Side chain changes in a minibinder against a 2Fe-2S ferredoxin

The surface this binder covered on the 2Fe-2S ferredoxin from Candidatus Kryptonia was made mostly of loops, including the tail of the chain, with a little helix and strand alongside. It offered aliphatic side chains, prolines, aromatic rings and exposed backbone. The structures and outcomes here were all computed by evaluating modelled interfaces, and nothing was measured.

Target sequence: MPVIDFAPLGVKIECEEGKTIFEVAKSNSIPIAESCNGDKICGHCRVQIIEGAENLSEPDFDEMKLMKEKNFSQDERLACAVKVYGDVRIKTSYW

Starting binder, 82 residues: SNYSLKEVREMIRERMEEIAQIMSHDIAELYFKELEELSDKDLREIYREALKEADPEDYEEFKKALVKHQMKIVLRKIAARN

The predicted pose of the binder on its target:
């Protein structure tokens, strides 16, 4: 099972393949920015991938568009969109 | 020491209020509740750990370190309940 390492918090969470980083974090009470309104991906759920980016889903067109619009760095993804298929280490600007 | 434990709790509250604007309401409520329930021992640990990471004279960076360590303690407590 994939492991998400919320590195600055010292917490590792096992999850099923294909879960988003956001839903794993929220279900485990880990503070994470929420998508606004639930209708669209708003860019608030920005995370930085420290290790394991190759174990994440490829961004689709809508995800890439929003990341470009919000000036994401190359090592950043949308937690509400990105799915996990292997081990990954992440951080945010607020932990 | 530069800050009392009451000041440490208030600094954490200030930063959490900023973060809560972008966070799910349920998670924000959990962390605010847990903040008010932290013992003096917990606050001393948070303060001690934050001093290792940030200069207390850099107020904004120090608040970030305090909140990070508050989050770590809260998550540890949640894990212990399960």
């Amino acid at each position: 099972m994939p492991v998400i390492d919320f590195a600055p918090l010292g917490v590792k969470i096992e999850c099923e393949e294909g879960k988003t980083i956001f839903e794993v974090a929220k279900s485990n009470s880990i503070p994470i920015a929420e998508s606004c309104n639930g209708d669209k991906i708003c860019g608030h759920c920005r995370v930085q991938i420290i290790e394991g980016a190759e174990n994440l889903s490829e961004p689709d067109f809508d995800e890439m568009k929003l990341m470009k619009e919000k000036n994401f760095s190359q090592d950043e993804r949308l937690a509400c969109a990105v799915k996990v298929y292997g081990d990954v280490r992440i951080k945010t600007s607020y932990w | 020491s530069n800050y009392s434990l009451k000041e440490v709790r208030e600094m954490i509250r200030e930063r959490m209020e900023e973060i809560a604007q972008i966070m799910s309401h349920d998670i924000a409520e959990l962390y605010f509740k847990e903040l008010e329930e932290l013992s003096d021992k917990d606050l001393r640990e948070i303060y001690r750990e934050a001093l290792k990471e940030a200069d207390p004279e850099d107020y904004e960076e120090f608040k970030k370190a305090l909140v990070k360590h508050q989050m770590k303690i809260v998550l540890r407590k949640i894990a212990a309940r399960n």

In the starting model, the binder's first helix and the following loop lay against the target's Pro31, Ala33, Glu34 and Tyr94. Its second helix met target Ser29 and Pro31, and its fourth covered Pro8, Leu9, Val11, Ile30, Pro31 and Trp95. Each variant was built on the best design so far and compared with it. All substitutions were in the binder.

The first variant had valine in place of Arg15, asparagine in place of Ser24 and leucine in place of Lys72. Predicted affinity was much lower. Loop residue Ser24 had rested on target Glu34, Lys72 in the fourth helix on Leu9, and Arg15 in the first helix had only grazed Ser93 and Tyr94. The variant could not be placed reliably on the target, so the cause stayed unclear.

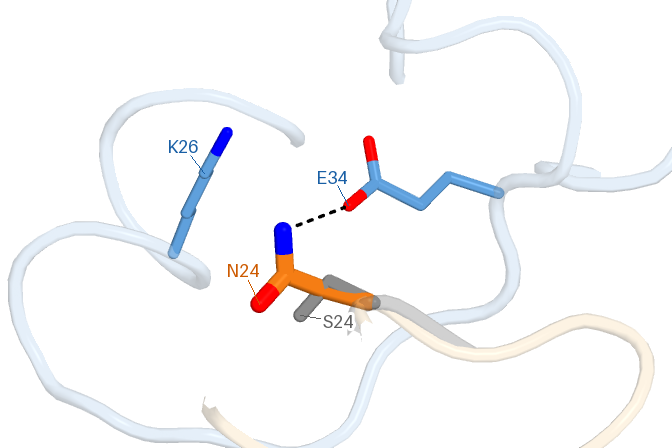
Asparagine in place of Ser24 near target Lys26 and Glu34, with the old side chain gray, the new one orange and target residues blue. Each close-up shows one of several predicted models, with close polar atoms joined by dashes; only those that persist from model to model count as bonds in the text.

Next came phenylalanine in place of Ile22, lysine in place of Asp26 and arginine in place of Lys72. Together they were expected to help, and this became the best design so far. At the end of the first helix, Phe22 kept the backbone hydrogen bond to target Glu34 and packed on His44 instead of Ala33. Arg72 stayed on Leu9 and added a hydrogen bond to the Pro8 backbone, which suits a long side chain tipped with donors. Position 26 in the second helix made no lasting contact either way. Elsewhere, binder Met23 gained Tyr94 and Ile27 lost Pro31. The ring and the new bond were both plausible contributors.

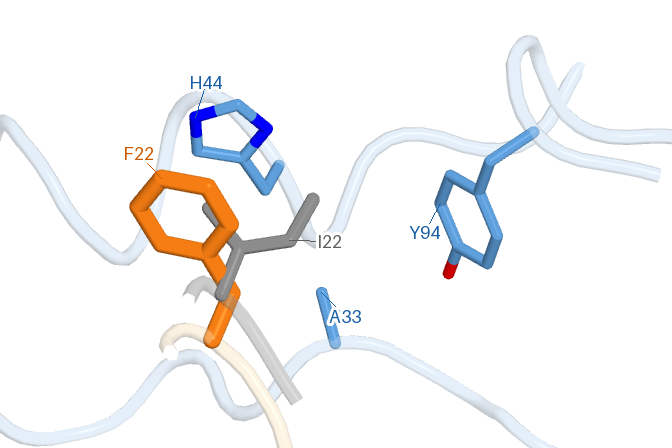
Phenylalanine in place of Ile22, with target Ala33, His44 and Tyr94.

Leucine in place of Phe22, histidine in place of Leu30 and phenylalanine in place of Leu75 gave far lower predicted affinity. No trustworthy pose emerged. Leu30 in the second helix had hardly reached target Ser29, whereas Phe22 had met His44 and Leu75 in the fourth helix had fitted against Leu9, Val11 and Ile30. Reshaping two packing residues may have been too much.

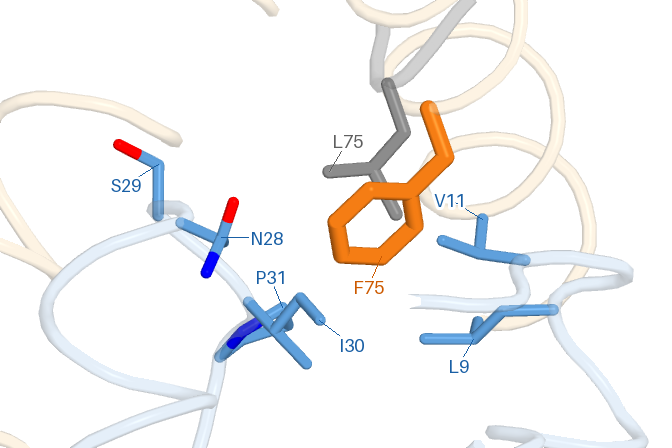
Phenylalanine in place of Leu75, with target Leu9, Val11, Ile30 and nearby residues.

With arginine in place of Lys68 alone, predicted affinity was higher, and the substitution was carried forward. This fourth-helix residue still lay on target Pro8 but left Trp95, while binder Phe22 picked up Ala33 and binder Lys64 picked up Tyr94. Since the positive charge was unchanged, the gain may have come from the neighbours settling more closely.

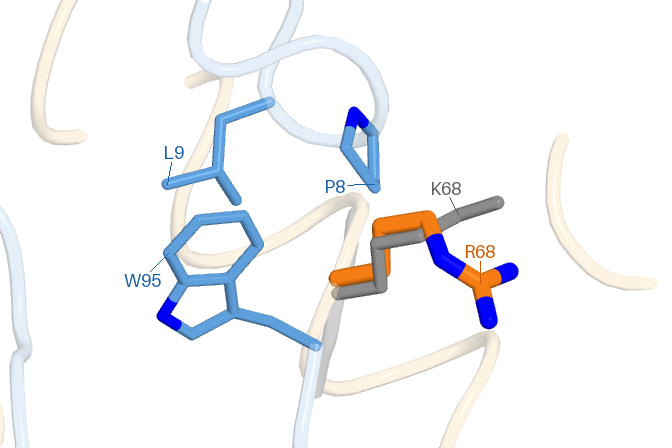
Arginine in place of Lys68, with target Pro8, Leu9 and Trp95.

Glutamate in place of Arg15, glycine in place of Leu30 and tryptophan in place of Met71 were expected to hurt badly. The modelling found no convincing complex. By then Arg15 had been hydrogen bonding to the target's Tyr94 backbone, and Met71 in the fourth helix lay among Leu9, Pro31 and Trp95. Reversed charge, a helix-weakening glycine or the added bulk could each have mattered.

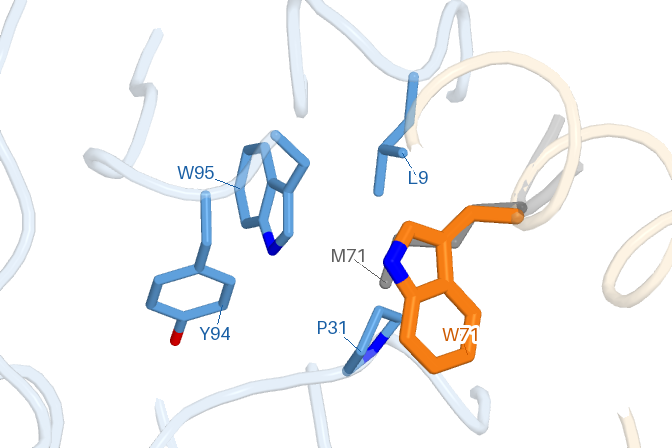
Tryptophan in place of Met71, with target Leu9, Pro31, Tyr94 and Trp95.

Another variant combined tyrosine in place of Phe22, phenylalanine in place of Tyr31 and arginine in place of Lys64. Its predicted affinity was much lower. Tyr22 kept target Ala33, His44 and the Glu34 bond but lost Tyr94, which Phe22 had come to touch. In the second helix, Phe31 still covered Pro31 but had no hydroxyl to bond with the Ser29 backbone. Arg64 in the fourth helix held its bond to the Ser93 backbone while leaving Tyr94 and Trp95. Binder Ile27 gained Ser29, which apparently did not offset these losses.

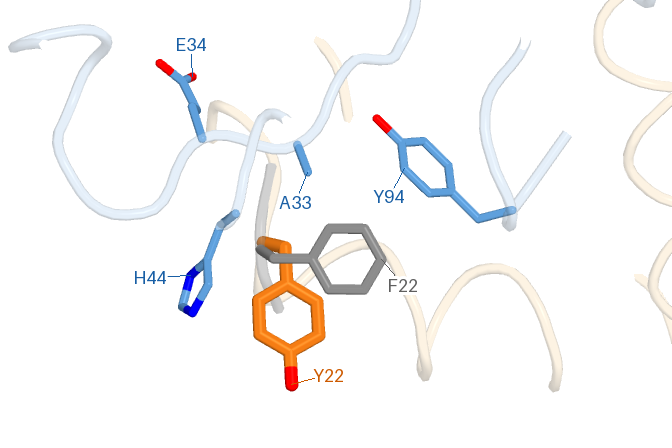
Tyrosine in place of Phe22, with target Ala33, Glu34, His44 and Tyr94.

Leucine in place of Met23, glutamate in place of Lys41 and methionine in place of Gln70 raised predicted affinity, and all were kept in the best design so far. In the loop, Leu23 stayed on target Pro31 and traded Tyr94 for Ile32, while binder Ile19 in the first helix took up Tyr94. Positions 41 and 70, in the third and fourth helices, had no persistent target contact before or after. A branched, nonpolar fit at 23 was the likeliest explanation, though it was not isolated.

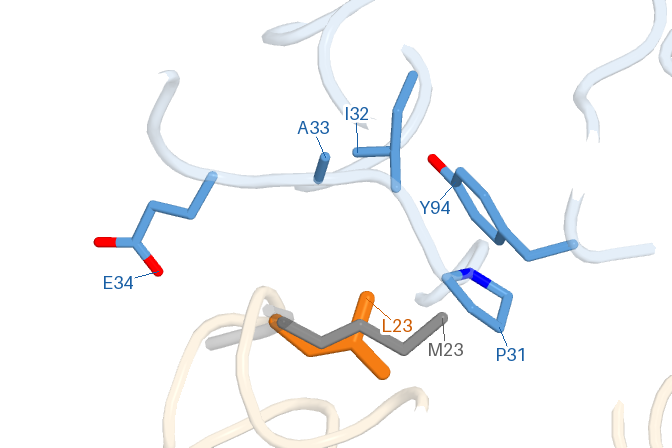
Leucine in place of Met23, with target Pro31, Ile32, Ala33, Glu34 and Tyr94.

Leucine in place of Ile19, alanine in place of Arg68 and phenylalanine in place of Leu75 were expected to hurt considerably. Leu19 only brushed target Tyr94, Ala68 touched Trp95 instead of Pro8, and Phe75 kept Val11 and Ile30 but lost Leu9. Binder Phe22 also left Tyr94, and Lys64 lost its Ser93 bond. The interface seemed to have loosened in several places at once.

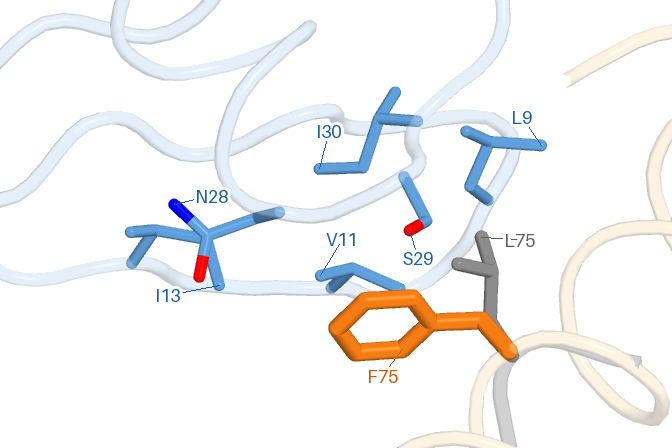
Phenylalanine in place of Leu75, with target Leu9, Val11, Ile13 and Ile30.

Leucine in place of Ile19 returned, now with histidine in place of Arg68 and asparagine in place of Leu75. Predicted affinity fell steeply, and the binder's position was uncertain. The original residues had covered target Tyr94, Pro8 and the Leu9, Val11 and Ile30 patch, respectively. A polar amide was probably a poor match for that oily patch.

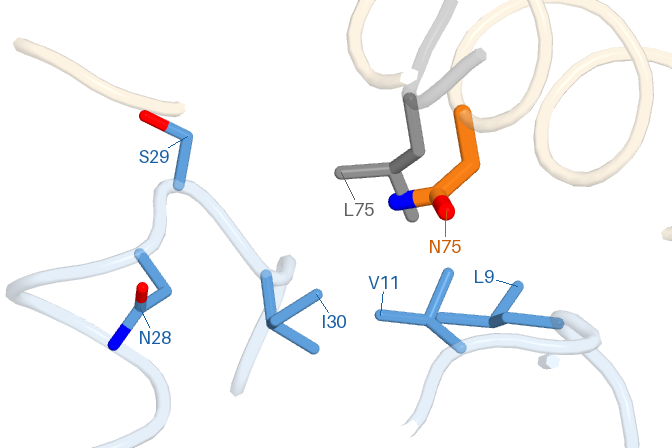
Asparagine in place of Leu75, with target Leu9, Val11 and Ile30.

For alanine in place of Leu23, isoleucine in place of Leu30 and glutamate in place of Leu75, predicted affinity was far lower. There was no dependable pose to inspect. Position 30 had been marginal, but alanine would offer target Pro31 and Ile32 less surface, and glutamate would bring a charge to the nonpolar patch around Val11.

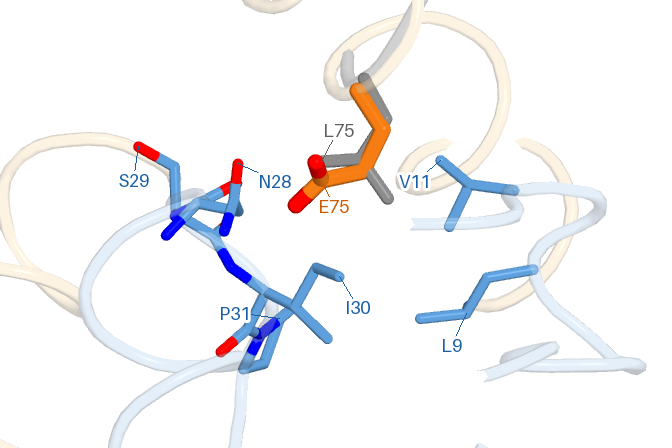
Glutamate in place of Leu75, laid onto the earlier design's pose, with target Leu9, Val11 and Ile30.

Leucine in place of Phe22 was then tried by itself and was expected to hurt greatly. Phe22 had by this stage spanned target Ala33, Ile41, His44 and Tyr94. Leucine retained only Ala33 and the backbone bond to Glu34. Being hydrophobic was evidently not enough, and the ring's broad, flat reach seemed to be what this site rewarded.

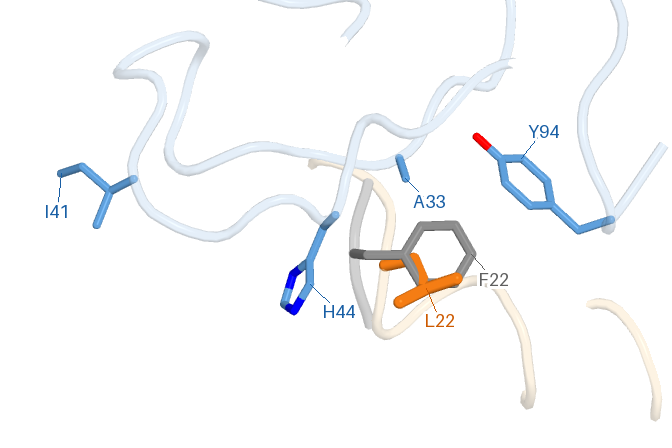
Leucine in place of Phe22, with target Ala33, Ile41, His44 and Tyr94.

Glutamine in place of Leu23, also alone, lowered predicted affinity sharply. It kept target Pro31 but lost Ile32. As the side chains are broadly similar in size, this suggested a need for nonpolar packing here, where an amide would give up water for little return.

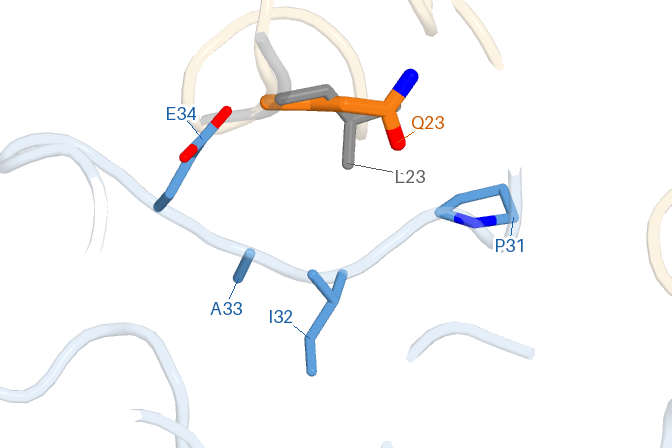
Glutamine in place of Leu23, with target Pro31, Ile32, Ala33 and Glu34.

Methionine in place of Phe22, leucine in place of Ile27 and aspartate in place of Tyr31 were expected to do substantial harm. No clear binding mode was found. Ile27 in the second helix and Tyr31 had both leaned on target Pro31, and short, charged aspartate was unlikely to reproduce tyrosine's packing or its bond to Ser29. The ring at 22 was gone too.

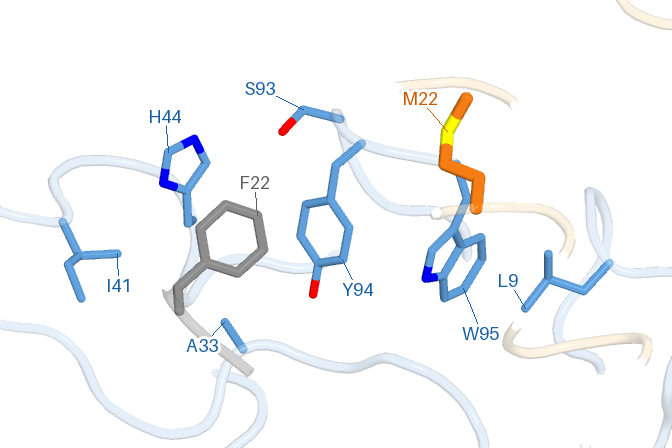
Methionine in place of Phe22, laid onto the earlier design's pose, with target Ala33, Ile41, His44 and Tyr94.

In the fourth helix, leucine in place of Met71, methionine in place of Arg72 and proline in place of Leu75 left predicted affinity much lower. The complex could not be modelled with confidence. All of the old residues had touched target Leu9. Methionine could not make arginine's bond to Pro8, and proline may have distorted the helix itself.

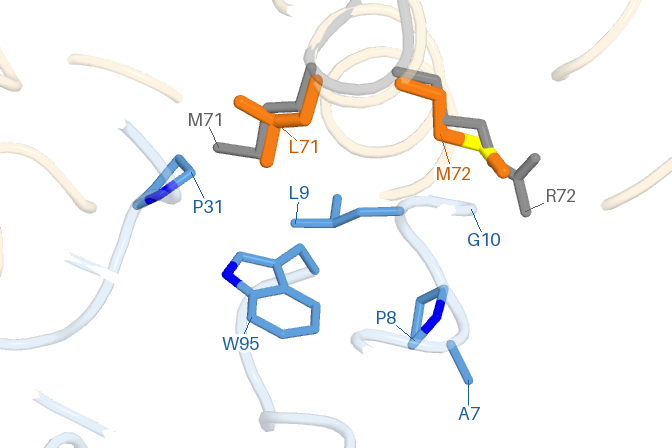
Leucine in place of Met71 and methionine in place of Arg72, laid onto the earlier design's pose, with target Pro8, Leu9, Pro31 and Trp95.

Alanine in place of Phe22, arginine in place of Met71 and lysine in place of Arg72 brought a large drop in predicted affinity, with no settled pose. The set removed the ring from target His44 and Tyr94, put a charge where methionine had met Leu9, Pro31 and Trp95, and restored a lysine that had not bonded to Pro8 before. Their shares could not be separated.

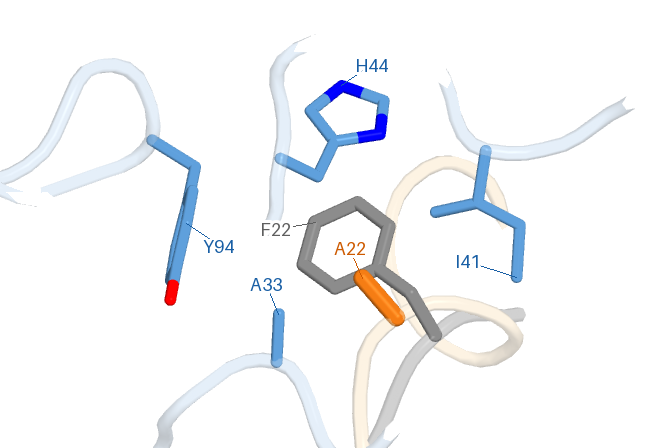
Alanine in place of Phe22, laid onto the earlier design's pose, with target Ala33, Ile41, His44 and Tyr94.

Phenylalanine in place of Ile27, phenylalanine in place of Arg68 and valine in place of Ile78 were expected to hurt severely. Ile27 and Arg68 had sat on target Pro31 and Pro8, and Ile78 in the fourth helix had just skimmed Ser29. Rigid rings may have crowded the prolines, but without a credible pose that remained a guess.

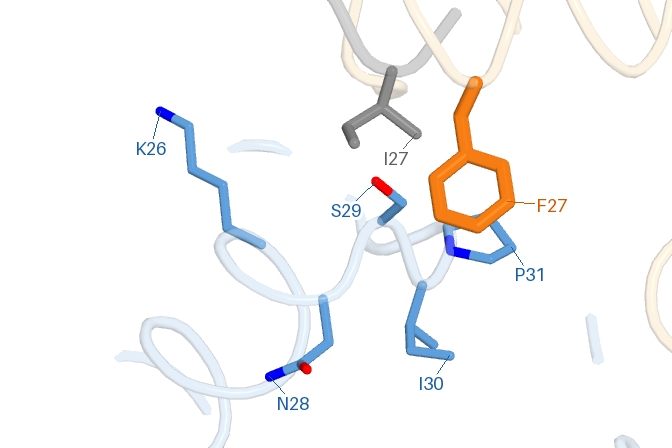
Phenylalanine in place of Ile27, with target Ser29, Ile30, Pro31 and nearby residues.

With lysine in place of His25, tryptophan in place of Met71 and tyrosine in place of Leu75, predicted affinity was far lower. Position 25 in the second helix stayed clear of the target. Trp71 kept methionine's partners and added a hydrogen bond to the target's Tyr94 backbone, but Tyr75 lost Leu9, as phenylalanine had. Binder Arg68 moved from Pro8 to Trp95, bonding to its backbone, while Phe22 lost Tyr94 and Lys64 its Ser93 bond. The new hydrogen bonds apparently could not repay the disturbed fit.

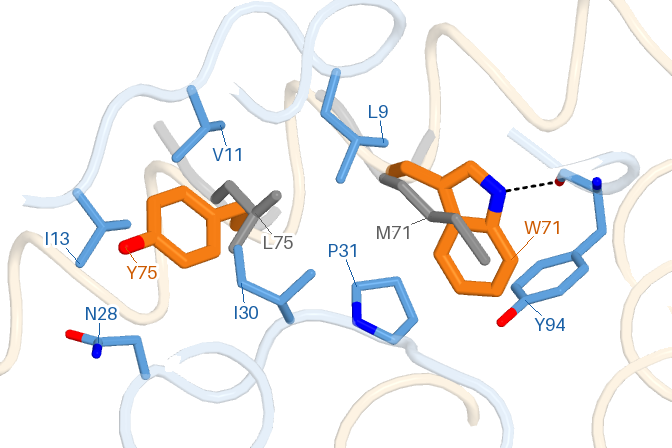
Tyrosine in place of Leu75 and tryptophan in place of Met71, with target Leu9, Val11, Ile30, Pro31 and Tyr94.

Tryptophan in place of Arg15 left predicted affinity essentially unchanged and was not kept. Where arginine was only grazing target Ser93 and Tyr94, tryptophan packed on Tyr94 and bonded to its backbone. Binder Lys64 and Arg68 also reached Trp95. The contacts did not explain why these additions brought no gain.

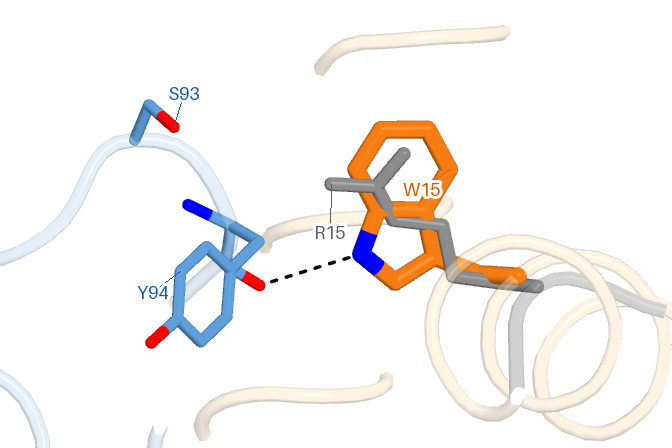
Tryptophan in place of Arg15, with target Ser93 and Tyr94.

Aspartate in place of Tyr31, arginine in place of Lys64 and arginine in place of Leu75 were expected to hurt a great deal. No reliable arrangement was obtained. Tyr31 had held target Ser29 and Pro31, Lys64 had held Ser93 and Tyr94, and Leu75 had covered Leu9, Val11 and Ile30. Charges at the packing positions 31 and 75 were reasonable suspects.

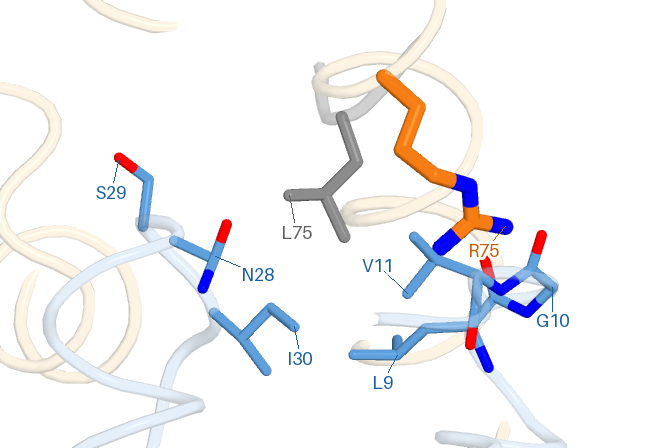
Arginine in place of Leu75, laid onto the earlier design's pose, with target Leu9, Val11 and Ile30.

The overall best design therefore carried Phe22, Leu23, Lys26, Glu41, Arg68, Met70 and Arg72. Its predicted affinity was far higher than that of the start, and its interface was modelled with confidence.

Final binder: SNYSLKEVREMIRERMEEIAQFLSHKIAELYFKELEELSDEDLREIYREALKEADPEDYEEFKKALVRHMMRIVLRKIAARN

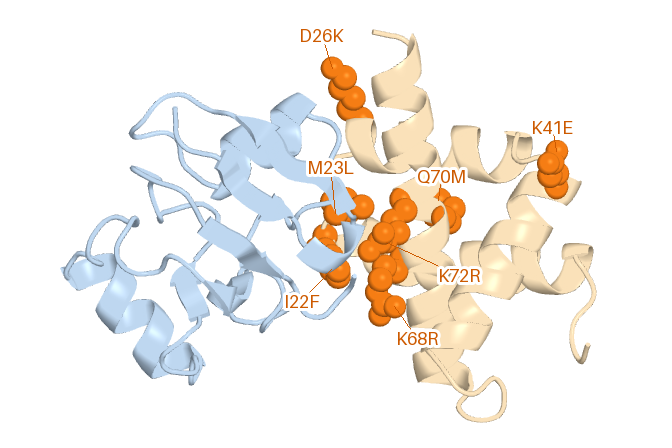
The final complex, with the target pale blue, the binder pale orange and side chains that differ from the start as orange spheres.

For this target, the predictions favored a nonpolar centre edged with hydrogen bonds to the target's backbone. The clearest preferences, each tested singly, were for phenylalanine at binder position 22, spanning target Ala33, Ile41, His44 and Tyr94, leucine at 23 against Pro31 and Ile32, and arginine over lysine at 68 beside Pro8. The binder's backbone at 22 and 24 also bonded to Glu34.

The rest of the interface rested on evidence from grouped substitutions. The favored design had Leu75 on the target's Leu9, Val11 and Ile30, flexible Met71 among Leu9, Pro31 and Trp95, and isoleucines at 19 and 27 on Tyr94 and Pro31. Binder Tyr31, Lys64 and Arg72 each combined packing with a hydrogen bond, to the backbones of Ser29, Ser93 and Pro8 respectively. The predictions argued against shrinking the side chain at 22 or making 23 polar and, less directly, against rings, polar groups, charges or proline at 75 and losing the tyrosine at 31. Extra contacts from a tryptophan at 15 offered no predicted advantage.